Designing a minibinder against the autoproteolytic subunit of DNA polymerase V

The surface we are covering is a stretch of strands and loops, where aromatic side chains lie beside a run of acidic ones. It belongs to the autoproteolytic subunit of bacterial translesion error-prone DNA polymerase V. Nobody has measured binding here: every structure and outcome comes from a predictive model.

Here is the target: MKLQLFSTGKELPPQAHPLFADLASCGFPSPAADYVESDLDLHDYCIRHPSATYYLRASGDSMADGSLYNGDLLVVDSAEKPRHGDIVVASMQGEFTVKRLLLTPRLTLQPMNASWSPIYPDPDELDIFGVVTHIIHRPREMY

And here is the starting binder, a helical protein of 94 residues: SREIFEYLDQLERDVAEIISNERQRRRIVRILRAFRTSFERIERAGLPPTEEAREAMYRLLRRKVLEIVDPEDRQEVLRRIDELYEEFVRRLRQ

Folding the sequences together gives this model.
């Protein structure tokens, strides 16, 4: 998939806050980007359920196997029904976490870091809070 | 701010008294603790929780109550969630 770069002339609003990917953290901003001279509204393109969509920033000590990196911005849709292979935000043991959901052959939460073992949760104790619909990775970190 | 943690702590105490089904009670308490942990991490990072983050938590929590809690307890839990949230928001404006 090829991403198209669009200039908005603005950064994300201050209400955008990070969420830690391996130990999911809280940061639920609404998008508030202005768009400049573009036929493509990135917000409208990426977000199907605006009132149910929130952003999380991946952070922490664990690194993904190439699909989720520290500092990545996650677009999370809480109205989307989770499917096999989706990356989801789930709660486990009193913390939010980001995992790949596998439904067959067995309910599995696969860590984003391939070096960590799968988790096989009790279906009655798994709570999913949204499907990660987009991961926005900045190839060069900018501070 | 301490207000979000006071909200979550009071709500945990209230739901423990309202929800009669032990499994449902444990799930809601676990969810409240997950939100608490998330806001603790934001605070330690020097970032105040935004209004949008608090409202997302509020909407997600209500949705989970609708999914998890039996009808007989559900309305009382939702009422407490709403009442405490209204009080919490009011205190932030002061």
């Amino acid at each position: 998939m090829k991403l198209q770069l669009f200039s908005t002339g603005k950064e994300l609003p201050p209400q955008a806050h990070p969420l830690f990917a391996d130990l999911a953290s809280c940061g639920f901003p609404s998008p508030a980007a202005d768009y400049v001279e573009s036929d493509l509204d990135l917000h409208d393109y990426c977000i199907r359920h605006p009132s149910a969509t929130y952003y999380l920033r991946a952070s922490g000590d664990s690194m993904a196997d190439g699909s989720l990196y520290n500092g990545d911005l996650l677009v999370v849709d809480s109205a989307e029904k989770p499917r096999h292979g989706d990356i989801v935000v789930a709660s486990m043991q009193g913390e939010f976490t980001v995992k790949r959901l596998l439904l067959t052959p067995r309910l599995t939460l696969q860590p984003m870091n391939a070096s960590w073992s799968p988790i096989y949760p009790d279906p009655d104790e798994l709570d999913i809070f949204g499907v990660v619909t987009h991961i926005i990775h900045r190839p060069r970190e900018m501070y | 701010s301490r207000e979000i943690f006071e909200y979550l702590d009071q709500l945990e105490r209230d739901v423990a008294e309202i929800i009669s089904n032990e499994r449902q009670r444990r799930r809601i308490v676990r969810i409240l603790r997950a939100f608490r942990t998330s806001f603790e991490r934001i605070e330690r990072a020097g970032l105040p929780p935004t209004e949008e983050a608090r409202e997302a938590m509020y909407r997600l929590l209500r949705r989970k109550v609708l999914e998890i809690v039996d009808p007989e307890d559900r309305q009382e839990v939702l009422r407490r969630i709403d009442e405490l949230y209204e009080e919490f928001v009011r205190r932030l404006r002061q």

The binder's second and third helices make the contacts. Its I31, F35 and L60 lie against the target's F129, while its R23 and R27 pair with the target's D124 and D127. Each design makes changes to the best binder so far, which we call the incumbent. The changed residues are always the binder's, and their partners the target's.

We begin with R27K+T50V. R27, on the second helix, forms a salt bridge with D127; T50 sits in a loop without a lasting contact. Predicted affinity decreases. Lysine keeps the bridge and reaches D124, but the binder shifts and its R63 loses a backbone hydrogen bond to S78. Preserving the charge may not preserve the geometry.

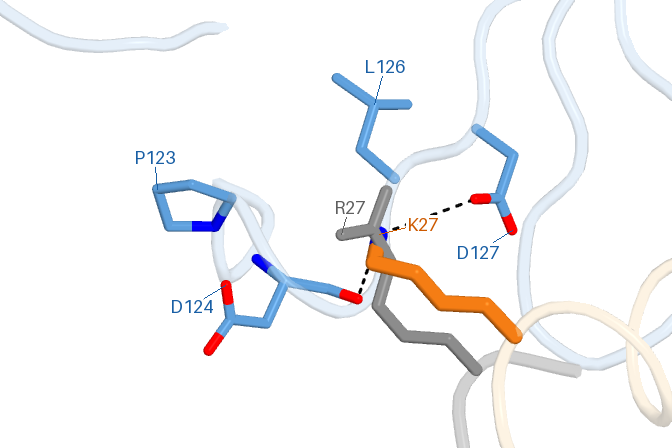
R27K near the target's P123, D124, L126 and D127, with the old side chain gray, the new one orange and target residues blue. Each close-up shows one of several predicted models, with close polar atoms joined by dashes; only those that persist from model to model count as bonds in the text.

R27N+A56G alters that same arginine along with a third-helix alanine that has no steady partner. This is predicted to diminish binding sharply, and the model cannot place the binder reliably. Asparagine lacks the charge for a salt bridge, and glycine may loosen the helix.

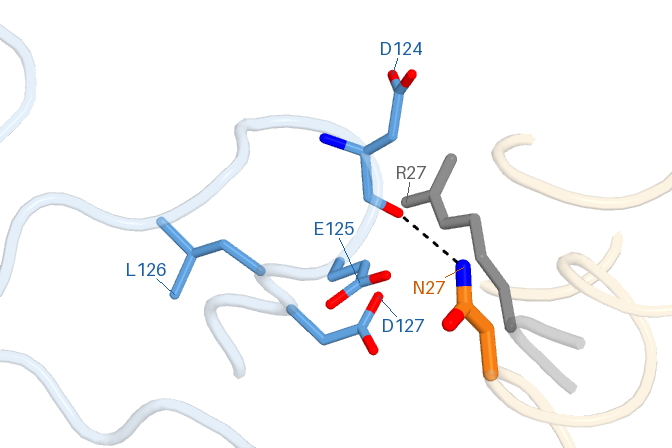
R27N with target residues D124, E125, L126 and D127.

In F35L+P48L, the phenylalanine rests against F96 and F129, while the proline is in a loop, clear of the target. The pair is computed to be very unfavorable, with no dependable arrangement. Leucine may underfill the space between the aromatic rings, though losing proline could also disturb the loop.

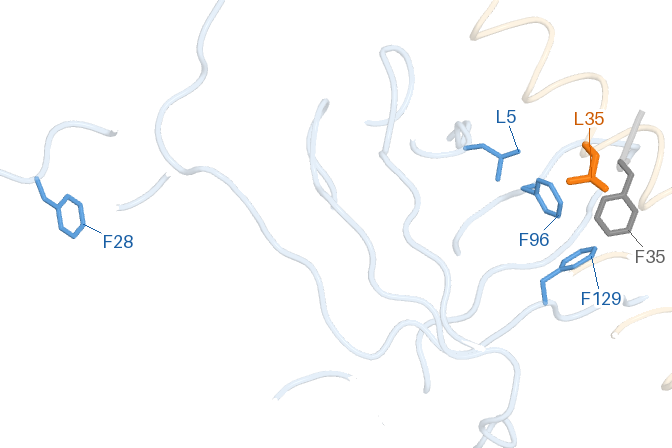
F35L among the target's L5, F28, F96 and F129.

Now take R41K+K64R. R41, on the second helix, touches F20 and pairs with E95; K64, on the third, lies on F129 and hydrogen-bonds to the I128 backbone. Predicted affinity decreases steeply. R64 keeps those contacts and adds a bridge to D127, but K41 turns to D22, the binder moves, and R63 loses its bond to the S78 backbone. New salt bridges apparently cannot make up for the rearrangement.

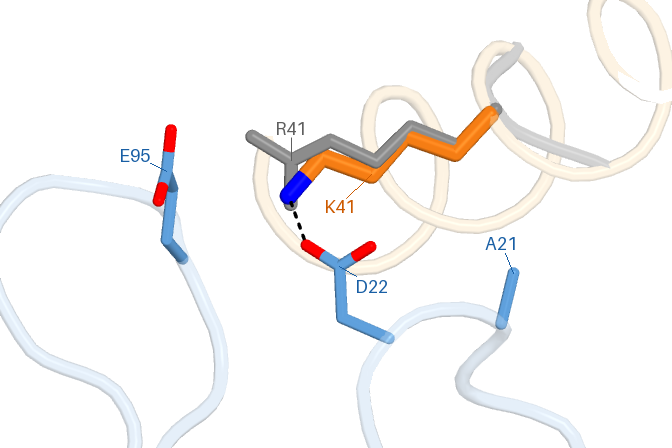
R41K with the target's A21, D22 and E95, the old binder superimposed on the new pose.

R30L+A34V falls in the middle of the second helix. R30 leans on E125, and A34 nestles against G94, E95 and F96, making a backbone-to-backbone hydrogen bond with G94. The design is computed to be strongly unfavorable and has no trustworthy placement. Branched valine plausibly crowds that close approach.

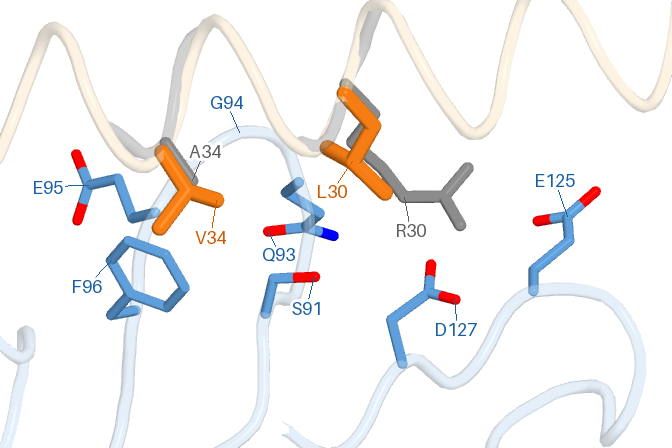
A34V and R30L overlaid on the earlier pose, near the target's G94, E95, F96 and E125.

With S38G+R63F, we replace a second-helix serine that grazes F96 and the third-helix arginine that hydrogen-bonds to S78. These changes are predicted to diminish binding. Neither new residue holds a contact, and the binder shifts, perhaps because contacts are removed with nothing in return.

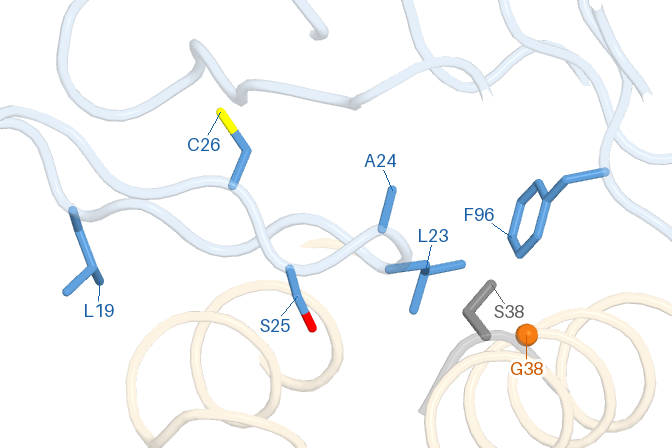
S38G with target residues L19, L23, C26 and F96.

R63E+K64E reverses the charges of the residues that bond to S78 and the I128 backbone. Predicted affinity decreases dramatically, leaving no credible complex. Glutamate cannot donate those hydrogen bonds, and nearby D127 probably repels it.

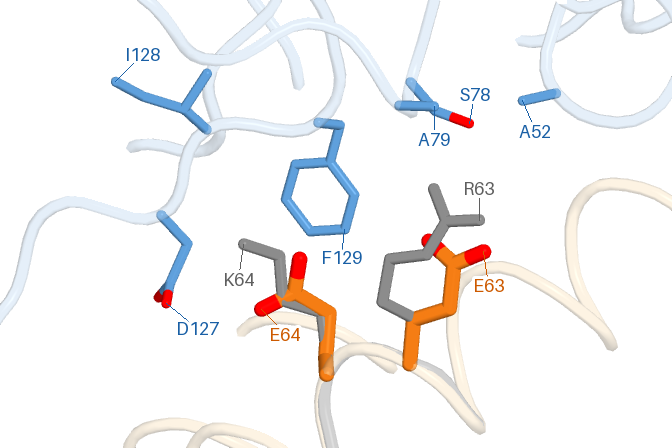
R63E and K64E placed on the earlier pose, beside the target's S78, D127, I128 and F129.

In S38T+R41F, we revisit the serine near F96 and the arginine paired with E95. The result is computed to be unfavorable. The binder settles differently, with T38 on F20 and F41 on S59, and these contacts seem a poor trade for the original ones.

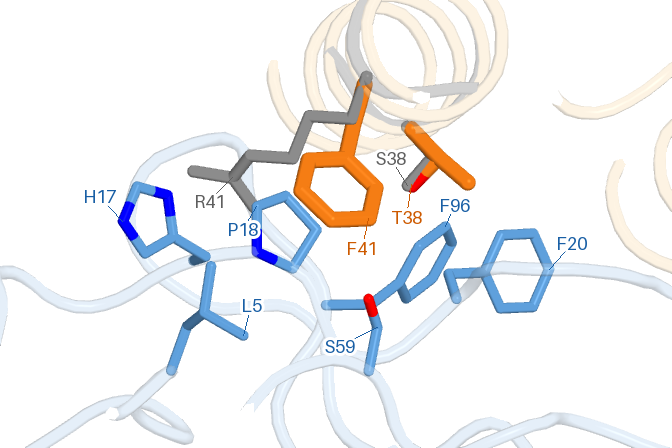
R41F and S38T near the target's F20, S59 and F96, with the old binder laid onto the new pose.

F35Y+R41L adds a hydroxyl to the ring touching F96 and F129 and removes the charge facing E95. It is predicted to diminish binding greatly, and the placement becomes uncertain. A polar hydroxyl may fit badly among those rings, although we cannot separate that from the leucine's effect.

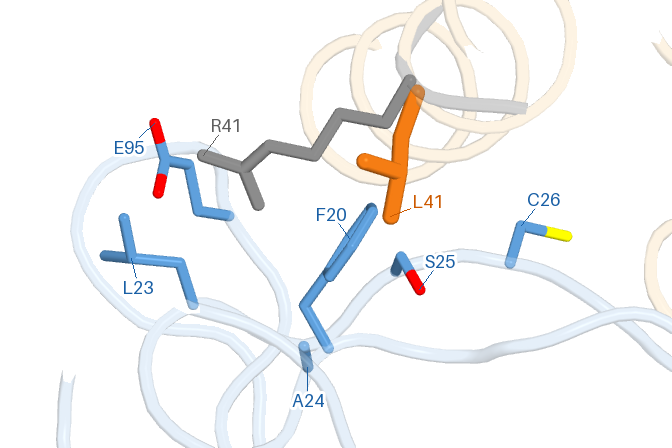
R41L superimposed on the earlier pose, with target residues F20, L23 and E95.

S38M+A56T changes two small residues, the serine brushing F96 and the alanine with no steady partner. Predicted affinity increases, and this becomes the incumbent. The binder shifts, with M38 against L5 and F96, and T56 against L5 and Y54 while hydrogen-bonding to T8. Both helices now engage the target's N-terminal strand, so added nonpolar burial is a likely reason, though neither change can claim the credit alone.

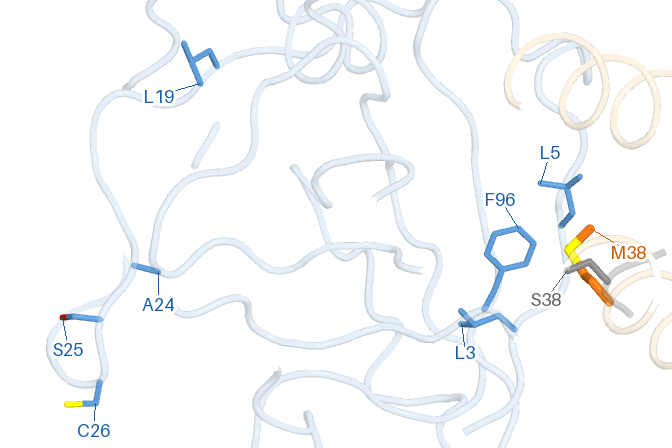
S38M with the target's L3, L5 and F96.

On that background comes R30N+R41H. Here R30 touches E125 and bonds to the D124 backbone, while R41 still pairs with E95. The changes are predicted to boost binding, so we carry both forward. N30 only skims G94 and H41 rests on K2, but the binder's R26 gains a salt bridge with E125 and its T37 a bond to the G94 backbone. The shorter side chains may let their neighbors settle more closely.

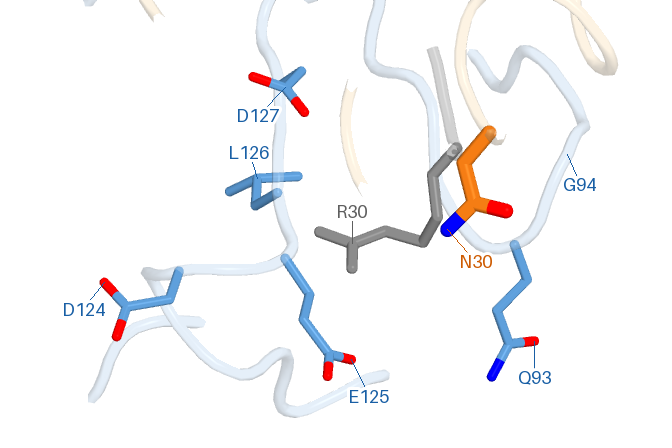
R30N near target residues Q93, G94, D124 and E125.

R27V+H41N replaces the arginine paired with D127 and the histidine on K2. This is computed to be unfavorable. Valine touches D127 without balancing its charge, and asparagine hardly reaches K2. The binder's K64 picks up a bridge to D127, seemingly too little to compensate, while A34 loses its packing against G94.

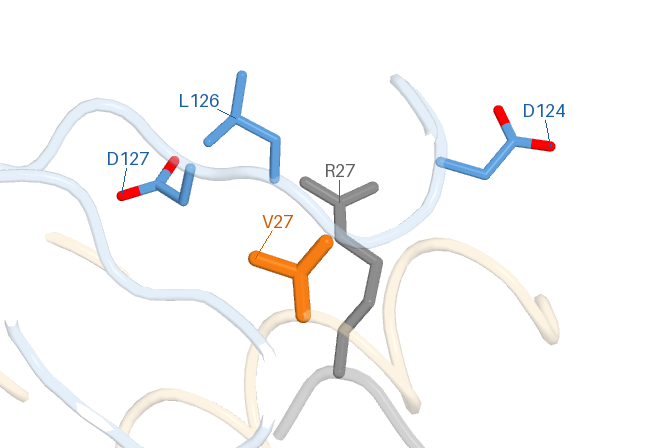
R27V with the target's D124, L126 and D127.

E52N+R63M acts on the third helix, where E52 touches S7 and R63 hydrogen-bonds to S78. Predicted affinity is essentially unchanged, and the incumbent stays. N52 has no steady partner and M63 just brushes S78 and I128, but the binder shifts and K64 pairs with D127, possibly offsetting the losses.

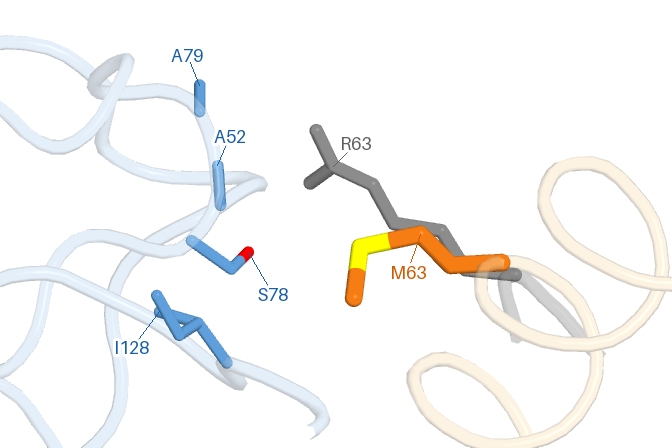
R63M beside target residues A52, S78, A79 and I128.

A34Q+E55D enlarges the alanine tucked against G94, E95 and F96 and shortens a third-helix glutamate with no regular contact. Predicted affinity decreases severely, and no reliable complex emerges. As with valine, lack of room at position 34 is the natural suspect.

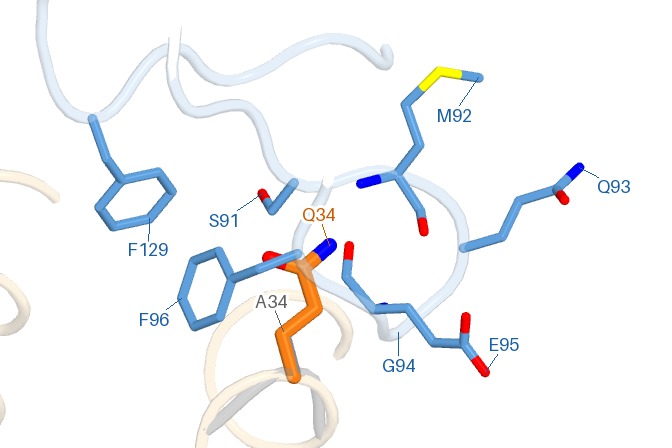
A34Q on the earlier pose, with the target's S91, G94, E95 and F96.

R27N+A34H changes both the partner of D127 and that same alanine. The combination is computed to be highly unfavorable, again without a convincing placement. A lost salt bridge and a ring in a tight space could each be responsible.

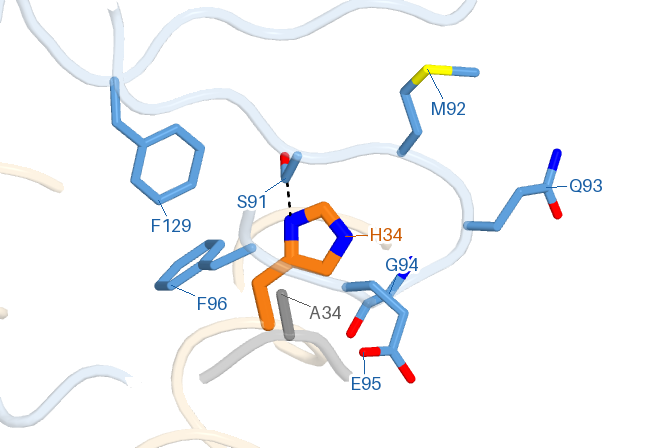
A34H near target residues G94, E95, F96 and F129.

E52G+R63M returns to the glutamate on S7 and the arginine on S78. It is predicted to boost binding and becomes the incumbent. Both new residues make only glancing contact, and T37 loses its bond to G94, but the binder's R59 now touches the target's A52 and hydrogen-bonds to S78. Since this differs from E52N+R63M only at position 52, glycine accounts for the advantage over that design, perhaps by letting the helix sit closer.

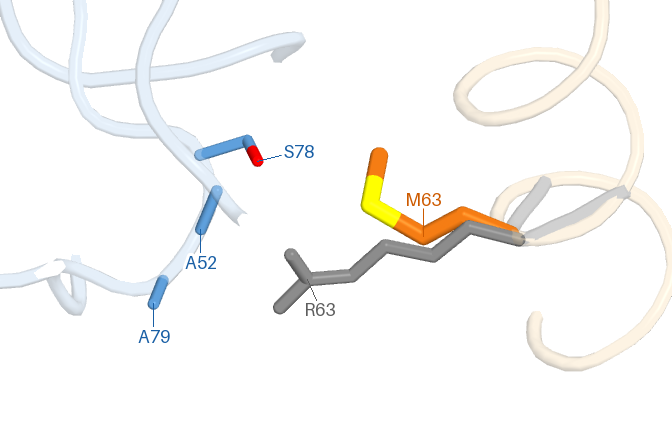
R63M with the target's A52, S78 and A79.

In R23K+N30Y, the second-helix arginine pairs with D124, and the asparagine by now touches Q93 and bonds to E125. The pair is computed to be about neutral, so we keep the incumbent. Lysine preserves the bridge, tyrosine lies on Q93 and G94, and K64 gains a bridge to D127. The new contacts may simply balance the lost hydrogen bond.

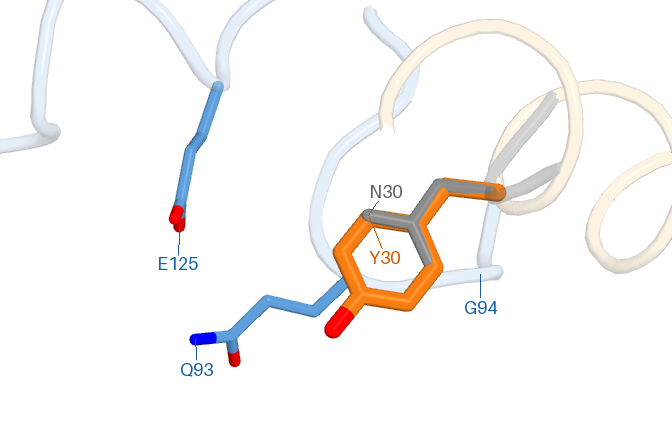
N30Y beside target residues Q93, G94 and E125.

R26Y+T37Y replaces the arginine paired with E125 and a threonine that scarcely meets G94, both on the second helix. Predicted affinity holds roughly steady, and neither change is kept. Y26 lies against E125 and Y37 against E95, so packing may substitute for that salt bridge.

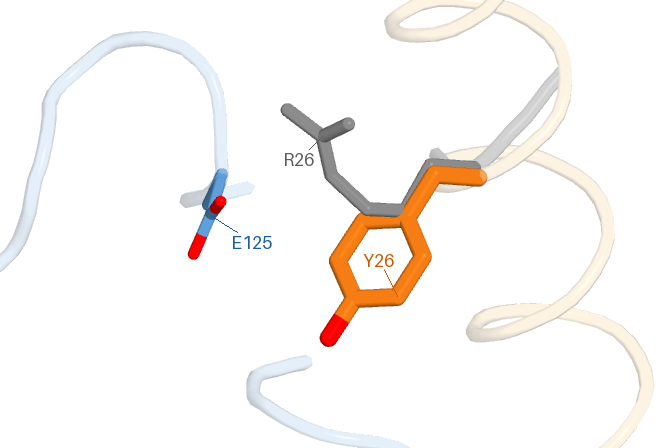
R26Y with the target's E125.

R23Y+R27Y replaces the arginines paired with D124 and D127. This is predicted to diminish binding substantially. The tyrosines still touch those aspartates, and Y27 hydrogen-bonds to D127, but both salt bridges disappear, as do the contacts of R59 with the target's A52 and S78. Neutral rings appear to be poor substitutes for charge here.

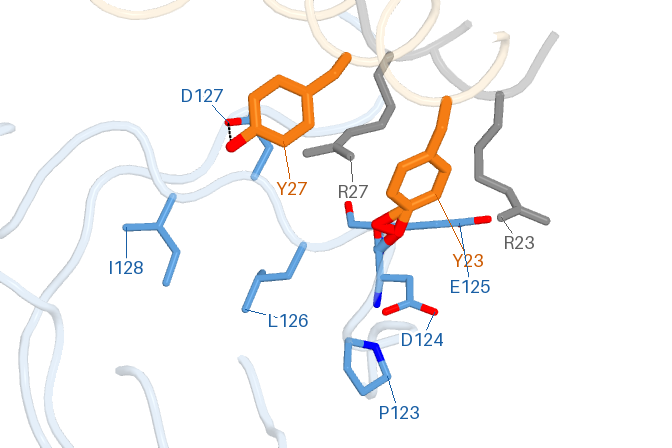
R27Y and R23Y along target residues P123 through I128.

The best design overall is therefore the one reached with E52G+R63M. It carries R30N+S38M+R41H+E52G+A56T+R63M, has a confidently modelled interface, and shows a large increase in predicted affinity over the start.

Its sequence is: SREIFEYLDQLERDVAEIISNERQRRRIVNILRAFRTMFEHIERAGLPPTEGARETMYRLLRMKVLEIVDPEDRQEVLRRIDELYEEFVRRLRQ

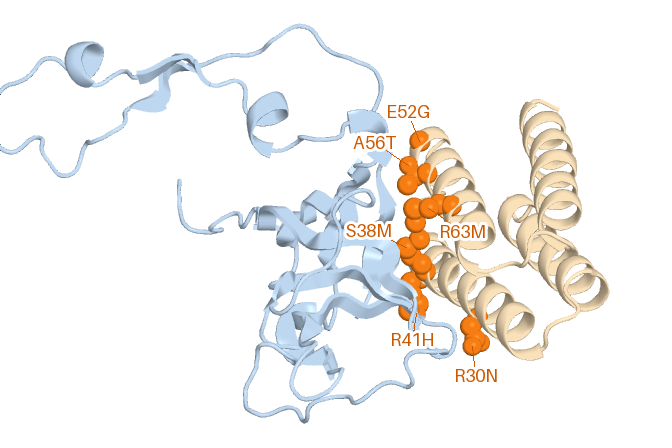
The whole final complex, with the target pale blue, the binder pale orange and side chains that differ from the start as orange spheres.

So what does this target want? The predictions favor a nonpolar center, with the binder's I31, F35 and L60 covering the target's F96, F129 and Y54, extended by M38 and T56 onto the target's L5. They favor a small alanine at binder position 34, where the backbones meet. At the acidic edge, they favor arginine at 27 and positive charge at 23. On the third helix, R59 bonds to the target's S78 and K64 to its I128 backbone, with glycine preferred over asparagine at binder position 52. Positions 26, 30 and 37 look more forgiving, and 63 can do without arginine.

Because the changes came in pairs, the warnings are inferences, but the predictions argue against enlarging A34, replacing F35 or R27, and putting acidic side chains at 63 and 64.